Student: The target is an addiction module antidote protein from Gammaproteobacteria, or possibly one domain of it: MQSPEEVASYLNEALEDGDEALLLVALRRVAKNYPGGIRGLSNDLEMNRSSLNNALAPGGNPTIKTLRKIVDQLGYEIQLVPKQRNDHAEIT

The starting design is a 91-residue minibinder: MKDELIRKIASSIIKDLEEFKELNKEDTEEAREEQKQLINDIKYLAKRMEKLLKDMDDEERERFREILDVLEKGYKKLKKEYEKAAKKENQ

Predicted starting complex, target first:
Amino acid sequence: MQSPEEVASYLNEALEDGDEALLLVALRRVAKNYPGGIRGLSNDLEMNRSSLNNALAPGGNPTIKTLRKIVDQLGYEIQLVPKQRNDHAEIT
Amino acid sequence: MKDELIRKIASSIIKDLEEFKELNKEDTEEAREEQKQLINDIKYLAKRMEKLLKDMDDEERERFREILDVLEKGYKKLKKEYEKAAKKENQ
Repeated sequence: MQSPEEVASYLNEALEDGDEALLLVALRRVAKNYPGGIRGLSNDLEMNRSSLNNALAPGGNPTIKTLRKIVDQLGYEIQLVPKQRNDHAEIT
Repeated sequence: MKDELIRKIASSIIKDLEEFKELNKEDTEEAREEQKQLINDIKYLAKRMEKLLKDMDDEERERFREILDVLEKGYKKLKKEYEKAAKKENQ
């Protein structure tokens, strides 16, 4: 079973690549480990199970509100990090 | 980091294949619907992994050959079982 840190790393790597489909599929895998699985998660989110599965499919397009609710319920949070490429380390 | 991402994708495929196999034991419409979703997930994960491998040189790609062979054989085997079960259901 993956640690929460390994899960977050996987999800963040998908986001960094801009691969939304990978992010959704990874979230569905995480959701299967939620107590009661997808059914338990959908109940706690007060979402239709079919709606949750569709949101987390590779072709899904959940709203930001829906995505935040799912991520929060799974025990994670979304953070924006400034892109600061001009702060690169000295080379010499 | 590509190595780590490929390994995480492979682990996810393995878990999906194991769940697919366990669902064969259930005779419910919900189990068949989940198997269909699992195949869809696996197809995307395999496609993503293939894309990552194309960016690697031959030496790097060789490090994953055994894992990829296992994944491909497992996927083909379980996909055949799903297609067989779905065909019987339509009768």

Where do they meet?

Tutor: Two binder helices lie across a mostly helical site. The target offers Y10, A21, L22, V25 and P58 for packing, with acidic E13, D17 and D19 on one side and basic R28, R29 and K32 on the other. Every structure here is predicted, and every verdict on binding is computed from those structures rather than measured.

Student: The first round mutates the binder's helix 1 with I9M. How does it fare?

Tutor: It ranks about level with the start. Methionine packs against the target's L22 as isoleucine does, so either hydrophobic shape seems to fit. The start remains the current lead.

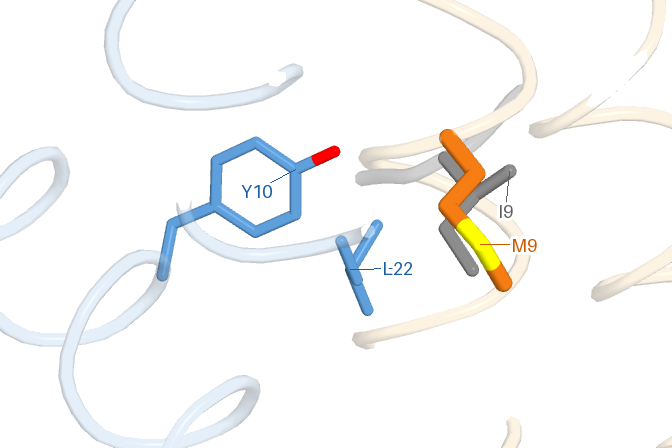
I9M beside target Y10 and L22, with the old side chain in gray, the new one in orange and target residues in blue. In every panel, a dashed line is a polar contact in that particular model; a bond that most other predictions lack is treated as absent in the text.

Student: What about M1Y/D16E?

Tutor: That pair ranks lower and is dropped. Loop residue M1 only grazes the target's E13, and tyrosine finds no lasting contact. In helix 1, E16 keeps the salt bridge that D16 makes to target R29. These contacts don't explain the decline.

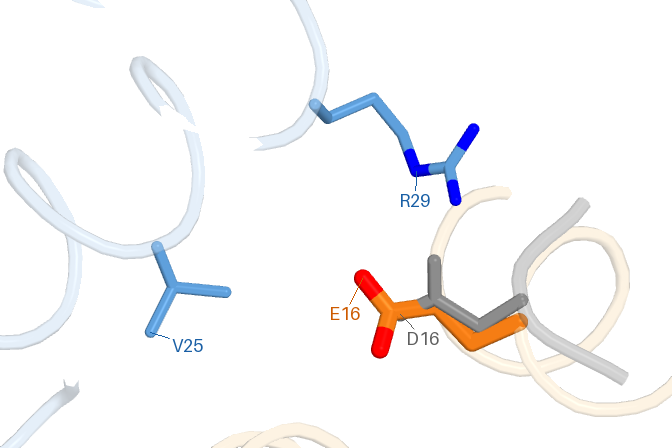
D16E with target V25 and R29.

Student: And E19L, further along helix 1?

Tutor: The calculation strongly disfavors it. The binder's E19 forms salt bridges with target R29 and K32, whereas leucine only packs against K32. Binder Q37 gains a hydrogen bond to target R28, but E34 loses its bridge to that arginine and N40 leaves target P58. This basic patch probably needs a negative partner, and E19 stays.

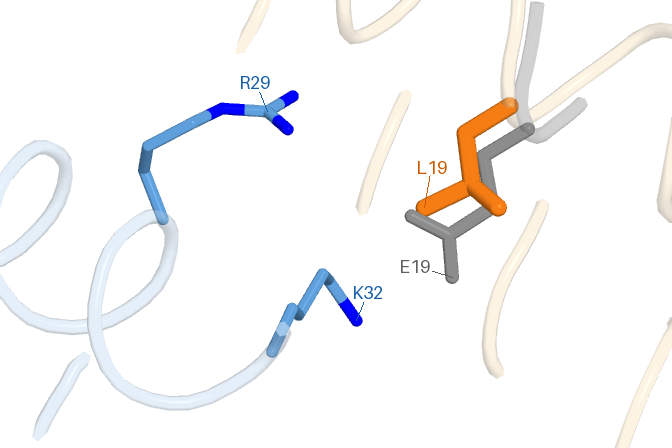
E19L with target R29 and K32.

Student: What does Q37Y do in helix 2?

Tutor: It ranks higher and becomes the current lead. Glutamine packs against the target's R28. Tyrosine keeps that contact, adds packing on N53 and hydrogen-bonds to N54, plausibly because it combines a broad ring with a polar tip. Elsewhere, binder S12 gains a backbone hydrogen bond to target R29, while D16 and E33 bridge to target K32 and R49, respectively. Binder E19 loses its bridge to R29.

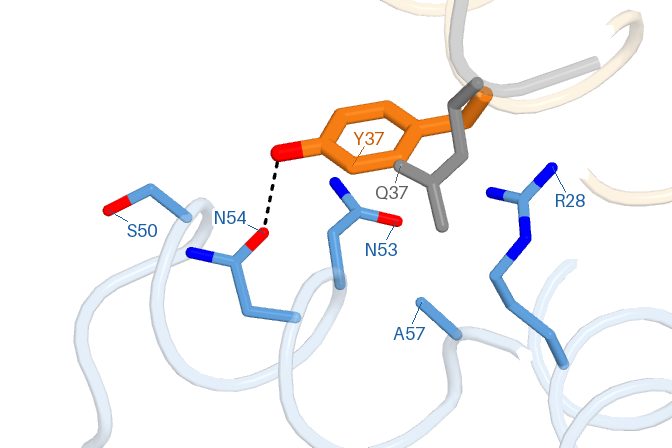
Q37Y with target R28, S50, N53, N54 and A57.

Student: With Y37 in place, how does S12L compare?

Tutor: It ranks far lower, so serine stays. Leucine preserves the backbone hydrogen bond to target R29 and adds packing on Y10 and R29. However, binder K15 loses its packing on R29, and E19 its packing on target K32. The extra bulk in helix 1 may unsettle those neighboring contacts.

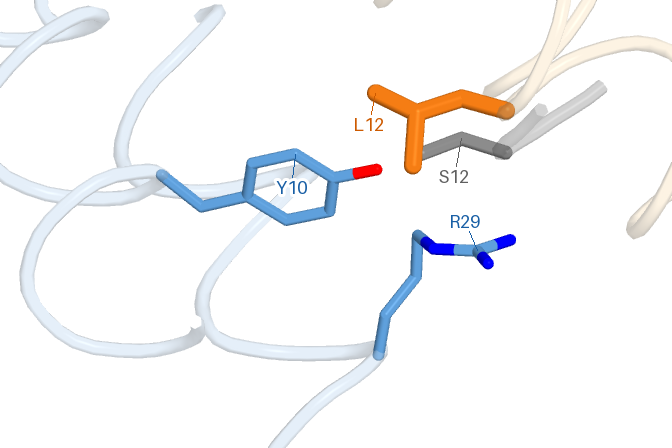
S12L with target Y10 and R29.

Student: Next is E4N/D16W, both in helix 1.

Tutor: This is computed to be unfavorable and isn't kept. N4 replaces a like-charge approach to target E13 with a hydrogen bond, which looks helpful. W16 trades salt bridges to target R29 and K32 for packing on V25 and R29. Binder S11 and S12 now hydrogen-bond to R29, but K15 and E19 again lose their packing. Tryptophan's size is a suspect, though neither mutation is isolated.

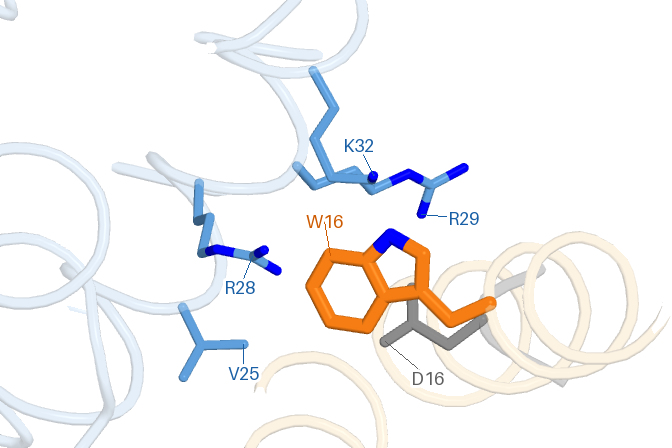
D16W with target V25, R28, R29 and K32.

Student: What happens with L5A/E34Q, one in each helix?

Tutor: The design ranks far lower, and no reliable bound arrangement emerges. In the current lead, which stands, L5 packs on target Y10 and E34 bridges to target R28 and K32. Alanine removes hydrophobic surface and glutamine removes charge, so either loss, or both, could be responsible.

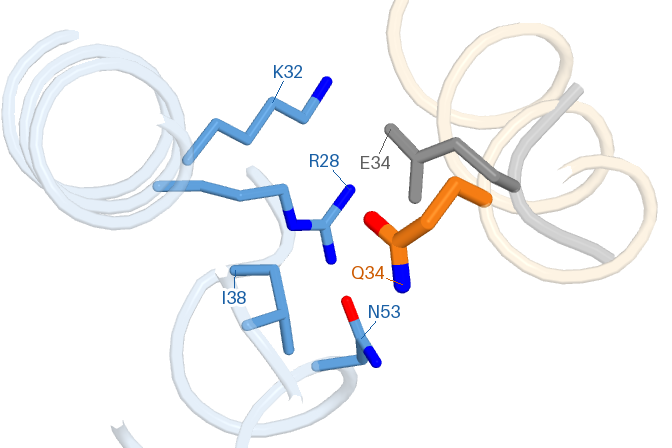
E34Q with target R28, K32, I38 and N53.

Student: How about I9M/E33D?

Tutor: The ranking is essentially unchanged, as is the current lead. M9 touches target Y10 as well as L22. In helix 2, the shorter D33 hardly reaches target R49, losing the salt bridge of E33. That bridge looks dispensable, unless other changes compensate, such as binder E19 regaining its bridge to target R29.

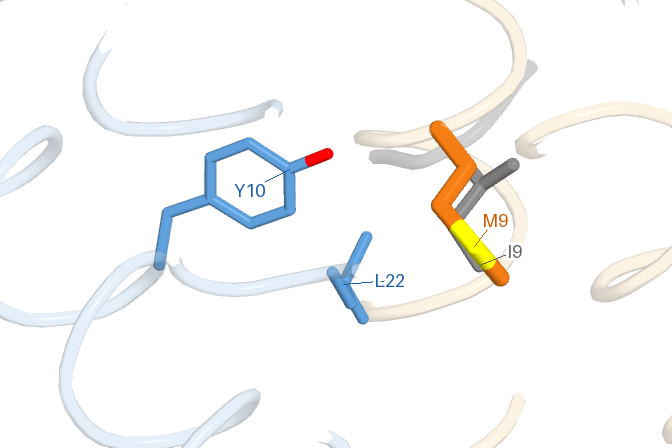
I9M with target Y10 and L22.

Student: And S12L/K15E in helix 1?

Tutor: That combination is strongly disfavored by the calculation and set aside. E15 adds a salt bridge to the packing that K15 has on target R29. L12 packs on target Y10 and R29 without the backbone hydrogen bond, and binder D16 and E19 lose their bridge and packing, respectively, at target K32. Since S12L alone fares similarly, the leucine is the likely cause.

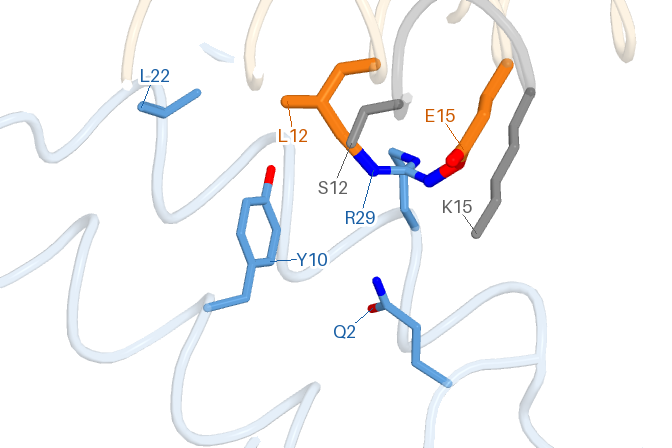
S12L/K15E with target Q2, Y10, L22 and R29.

Student: What does D16Q do alone?

Tutor: It ranks about the same, and D16 is retained. Glutamine gives up salt bridges to target R29 and K32 and simply packs on R29, while binder E19 recovers its bridge to that arginine. Charge at position 16 thus seems optional, so lost charge alone is an unlikely explanation for the tryptophan round.

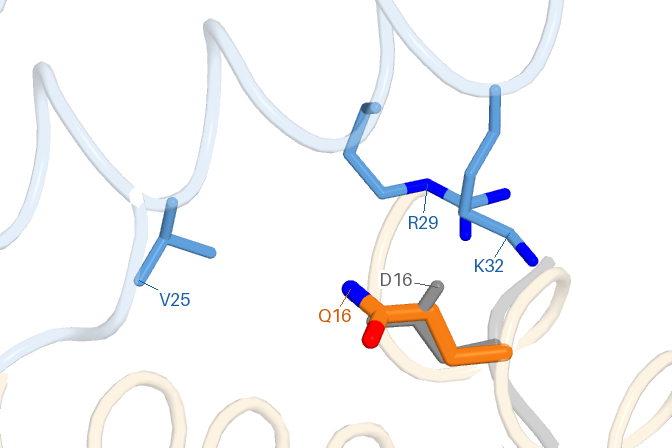
D16Q with target V25, R29 and K32.

Student: The next round combines I9M/E30D/Y44A.

Tutor: It ranks far below the current lead and is discarded. M9 still packs on target L22. In helix 2, D30 keeps the bridges of E30 to target R39 and R49, though not its packing on R49. Y44 hydrogen-bonds to target D19 and packs on D19, A21, L22 and P58, of which alanine retains only P58. Binder R48 also loses its bridge to target D17, which pairs with binder K8 instead. Removing the ring is the likeliest cause, but it isn't tested alone.

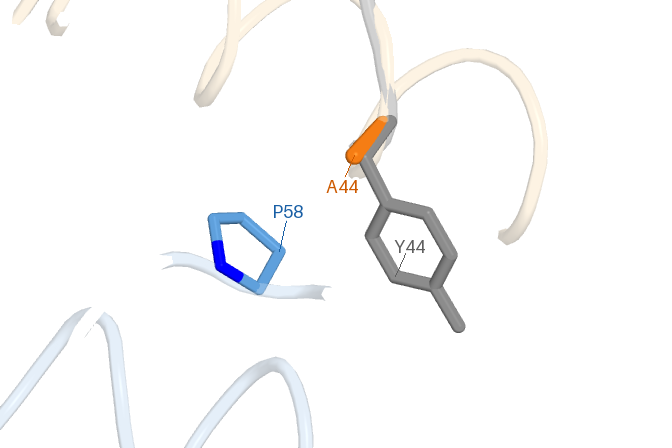
Y44A near target P58, with the old binder laid onto the new pose.

Student: What about E29A in the binder's helix 2?

Tutor: The calculation is about indifferent, and the mutation isn't adopted. Neither glutamate nor alanine makes a persistent target contact here, which fits the outcome.

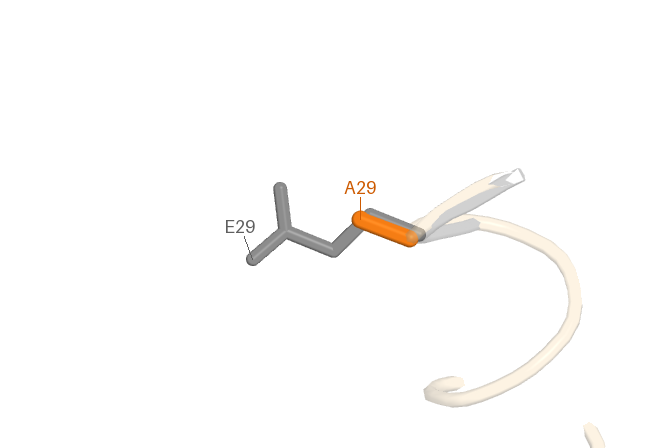
E29A, with no target residue close enough to be drawn.

Student: How does I9M do by itself, now that Y37 is present?

Tutor: It again ranks about level, so I9 stays. Methionine adds target Y10 to the L22 contact. Binder L5 also reaches L22, and E19 bridges to target R29, while S12 loses its backbone hydrogen bond there. The contacts shift without a clear computed benefit.

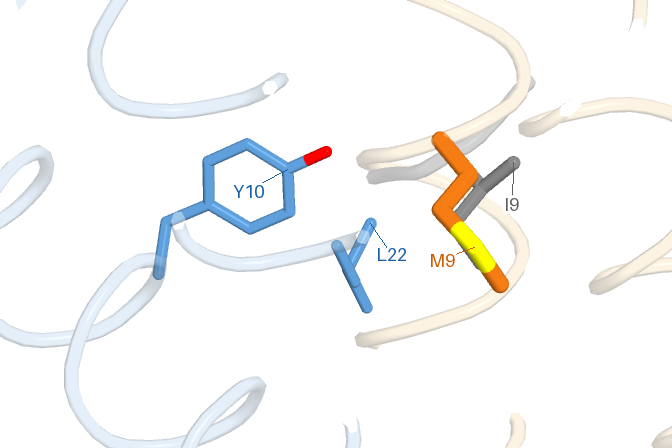
I9M with target Y10 and L22.

Student: And E4H/A46I?

Tutor: This pair is favored by the calculation and becomes the current lead. E4 sits close to the target's equally negative E13, whereas histidine just brushes it, plausibly easing repulsion. Position 46, in helix 2, has no steady target contact before or after, so any contribution from isoleucine is probably indirect. Binder E30 loses its packing on target R49. The credit can't be divided between the mutations.

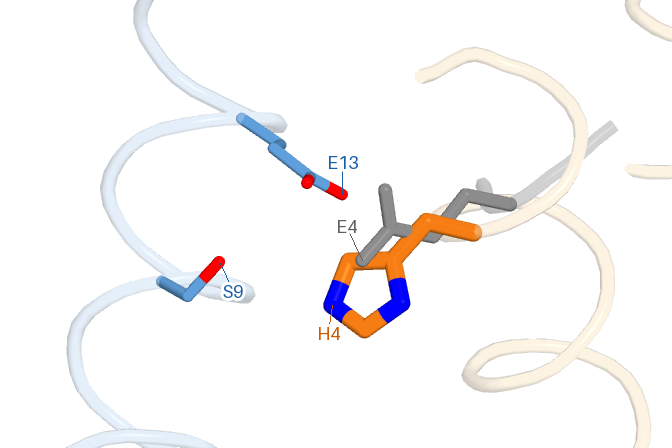
E4H with target S9 and E13.

Student: On that design, what does I9M/S12L give?

Tutor: It ranks far lower and is left behind. M9 keeps target L22 but loses the Y10 contact that I9 has in this design. Serine only skims target Y10 and R29, while leucine packs on both and makes a backbone hydrogen bond to R29. Yet binder D16 loses its bridge to target K32, E19 its packing on K32, and Y44 its packing on target D19. As I9M alone is neutral, leucine's bulk is again the probable problem.

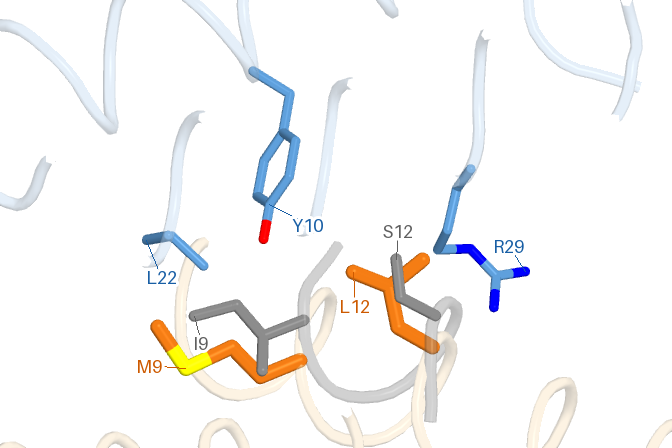
I9M/S12L with target Y10, L22 and R29.

Student: What about H4S/E33D/R48K?

Tutor: The trio is computed to be favorable, and all three carry forward. S4 hydrogen-bonds to target E13, which histidine scarcely touches. D33 gives up the bridge to target R49. In helix 2, K48 keeps arginine's bridges to target D17 and D19 and adds packing on D19 and L22. Binder L5 also gains a backbone hydrogen bond to E13 and packing on L22, although D16 loses its bridge to target K32. A closer fit along the acidic side may explain the gain, but no single mutation can claim it.

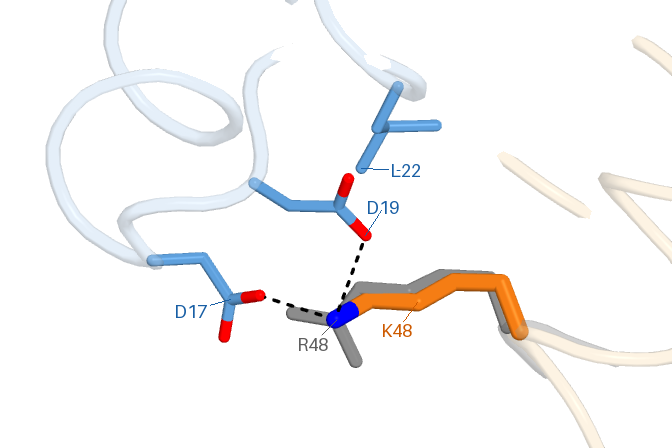
R48K with target D17, D19 and L22.

Student: Then comes E19D/E34H/Y37K.

Tutor: The calculation strongly disfavors it, and the complex can't be placed with confidence. In the current lead, which is kept, E19 bridges to target R29 and K32, E34 to target R28 and K32, and Y37 contacts target R28, N53 and N54. The mutations shorten one acid, remove another and put a positive charge near R28. Any of these could weaken predicted binding.

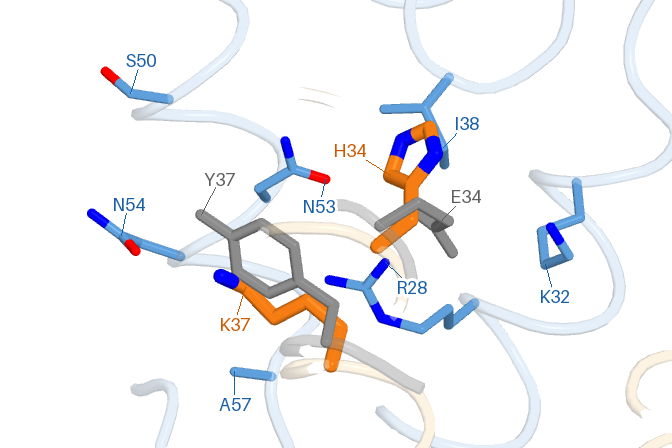
E34H/Y37K with target R28, K32, I38, S50, N53, N54 and A57.

Student: And K15L in helix 1?

Tutor: It ranks about the same and isn't taken up. Leucine packs on target R29 as lysine does, suggesting that this contact relies on the hydrocarbon part of the side chain.

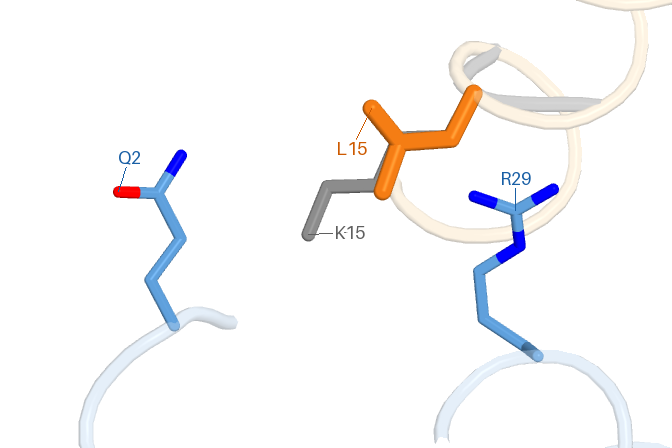
K15L with target Q2 and R29.

Student: Which design is best overall?

Tutor: The one carrying E4S/E33D/Q37Y/A46I/R48K relative to the start. It ranks far higher than the starting design and has a confidently predicted interface.

Its sequence is: MKDSLIRKIASSIIKDLEEFKELNKEDTEEARDEQKYLINDIKYLIKKMEKLLKDMDDEERERFREILDVLEKGYKKLKKEYEKAAKKENQ

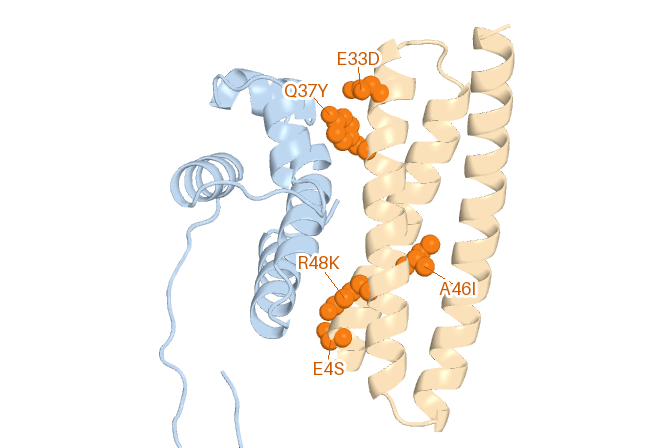
The final complex, with the target in pale blue, the binder in pale orange and side chains that differ from the start as orange spheres.

Student: So what does this target want from a binder?

Tutor: The predictions favor a hydrophobic center flanked by complementary charges. Binder L5, I9, Y44 and L45 cover the target's Y10, A21, L22, V25 and P58, with methionine tolerated at position 9. Binder E19, E34 and D41 supply acids for target R28, R29 and K32, and E30 does so for R39 and R49. Opposite the target's acids, the favored design has a small neutral hydrogen-bonding residue at 4 and lysines at 8 and 48. Tyrosine at 37, reaching target N53 and N54, is the one gain traced to a single mutation, and the evidence against replacing E19 with leucine is equally direct.

Keep position 12 small, since every design with leucine there ranks far lower despite its added packing. Be wary of tryptophan at 16, alanine at 5 or 44, and losing the charge at 34, although those warnings come from combined mutations. Binder positions 15, 29 and 33 look more forgiving. Above all, the predictions favor new contacts that leave the existing network around the target's basic patch intact.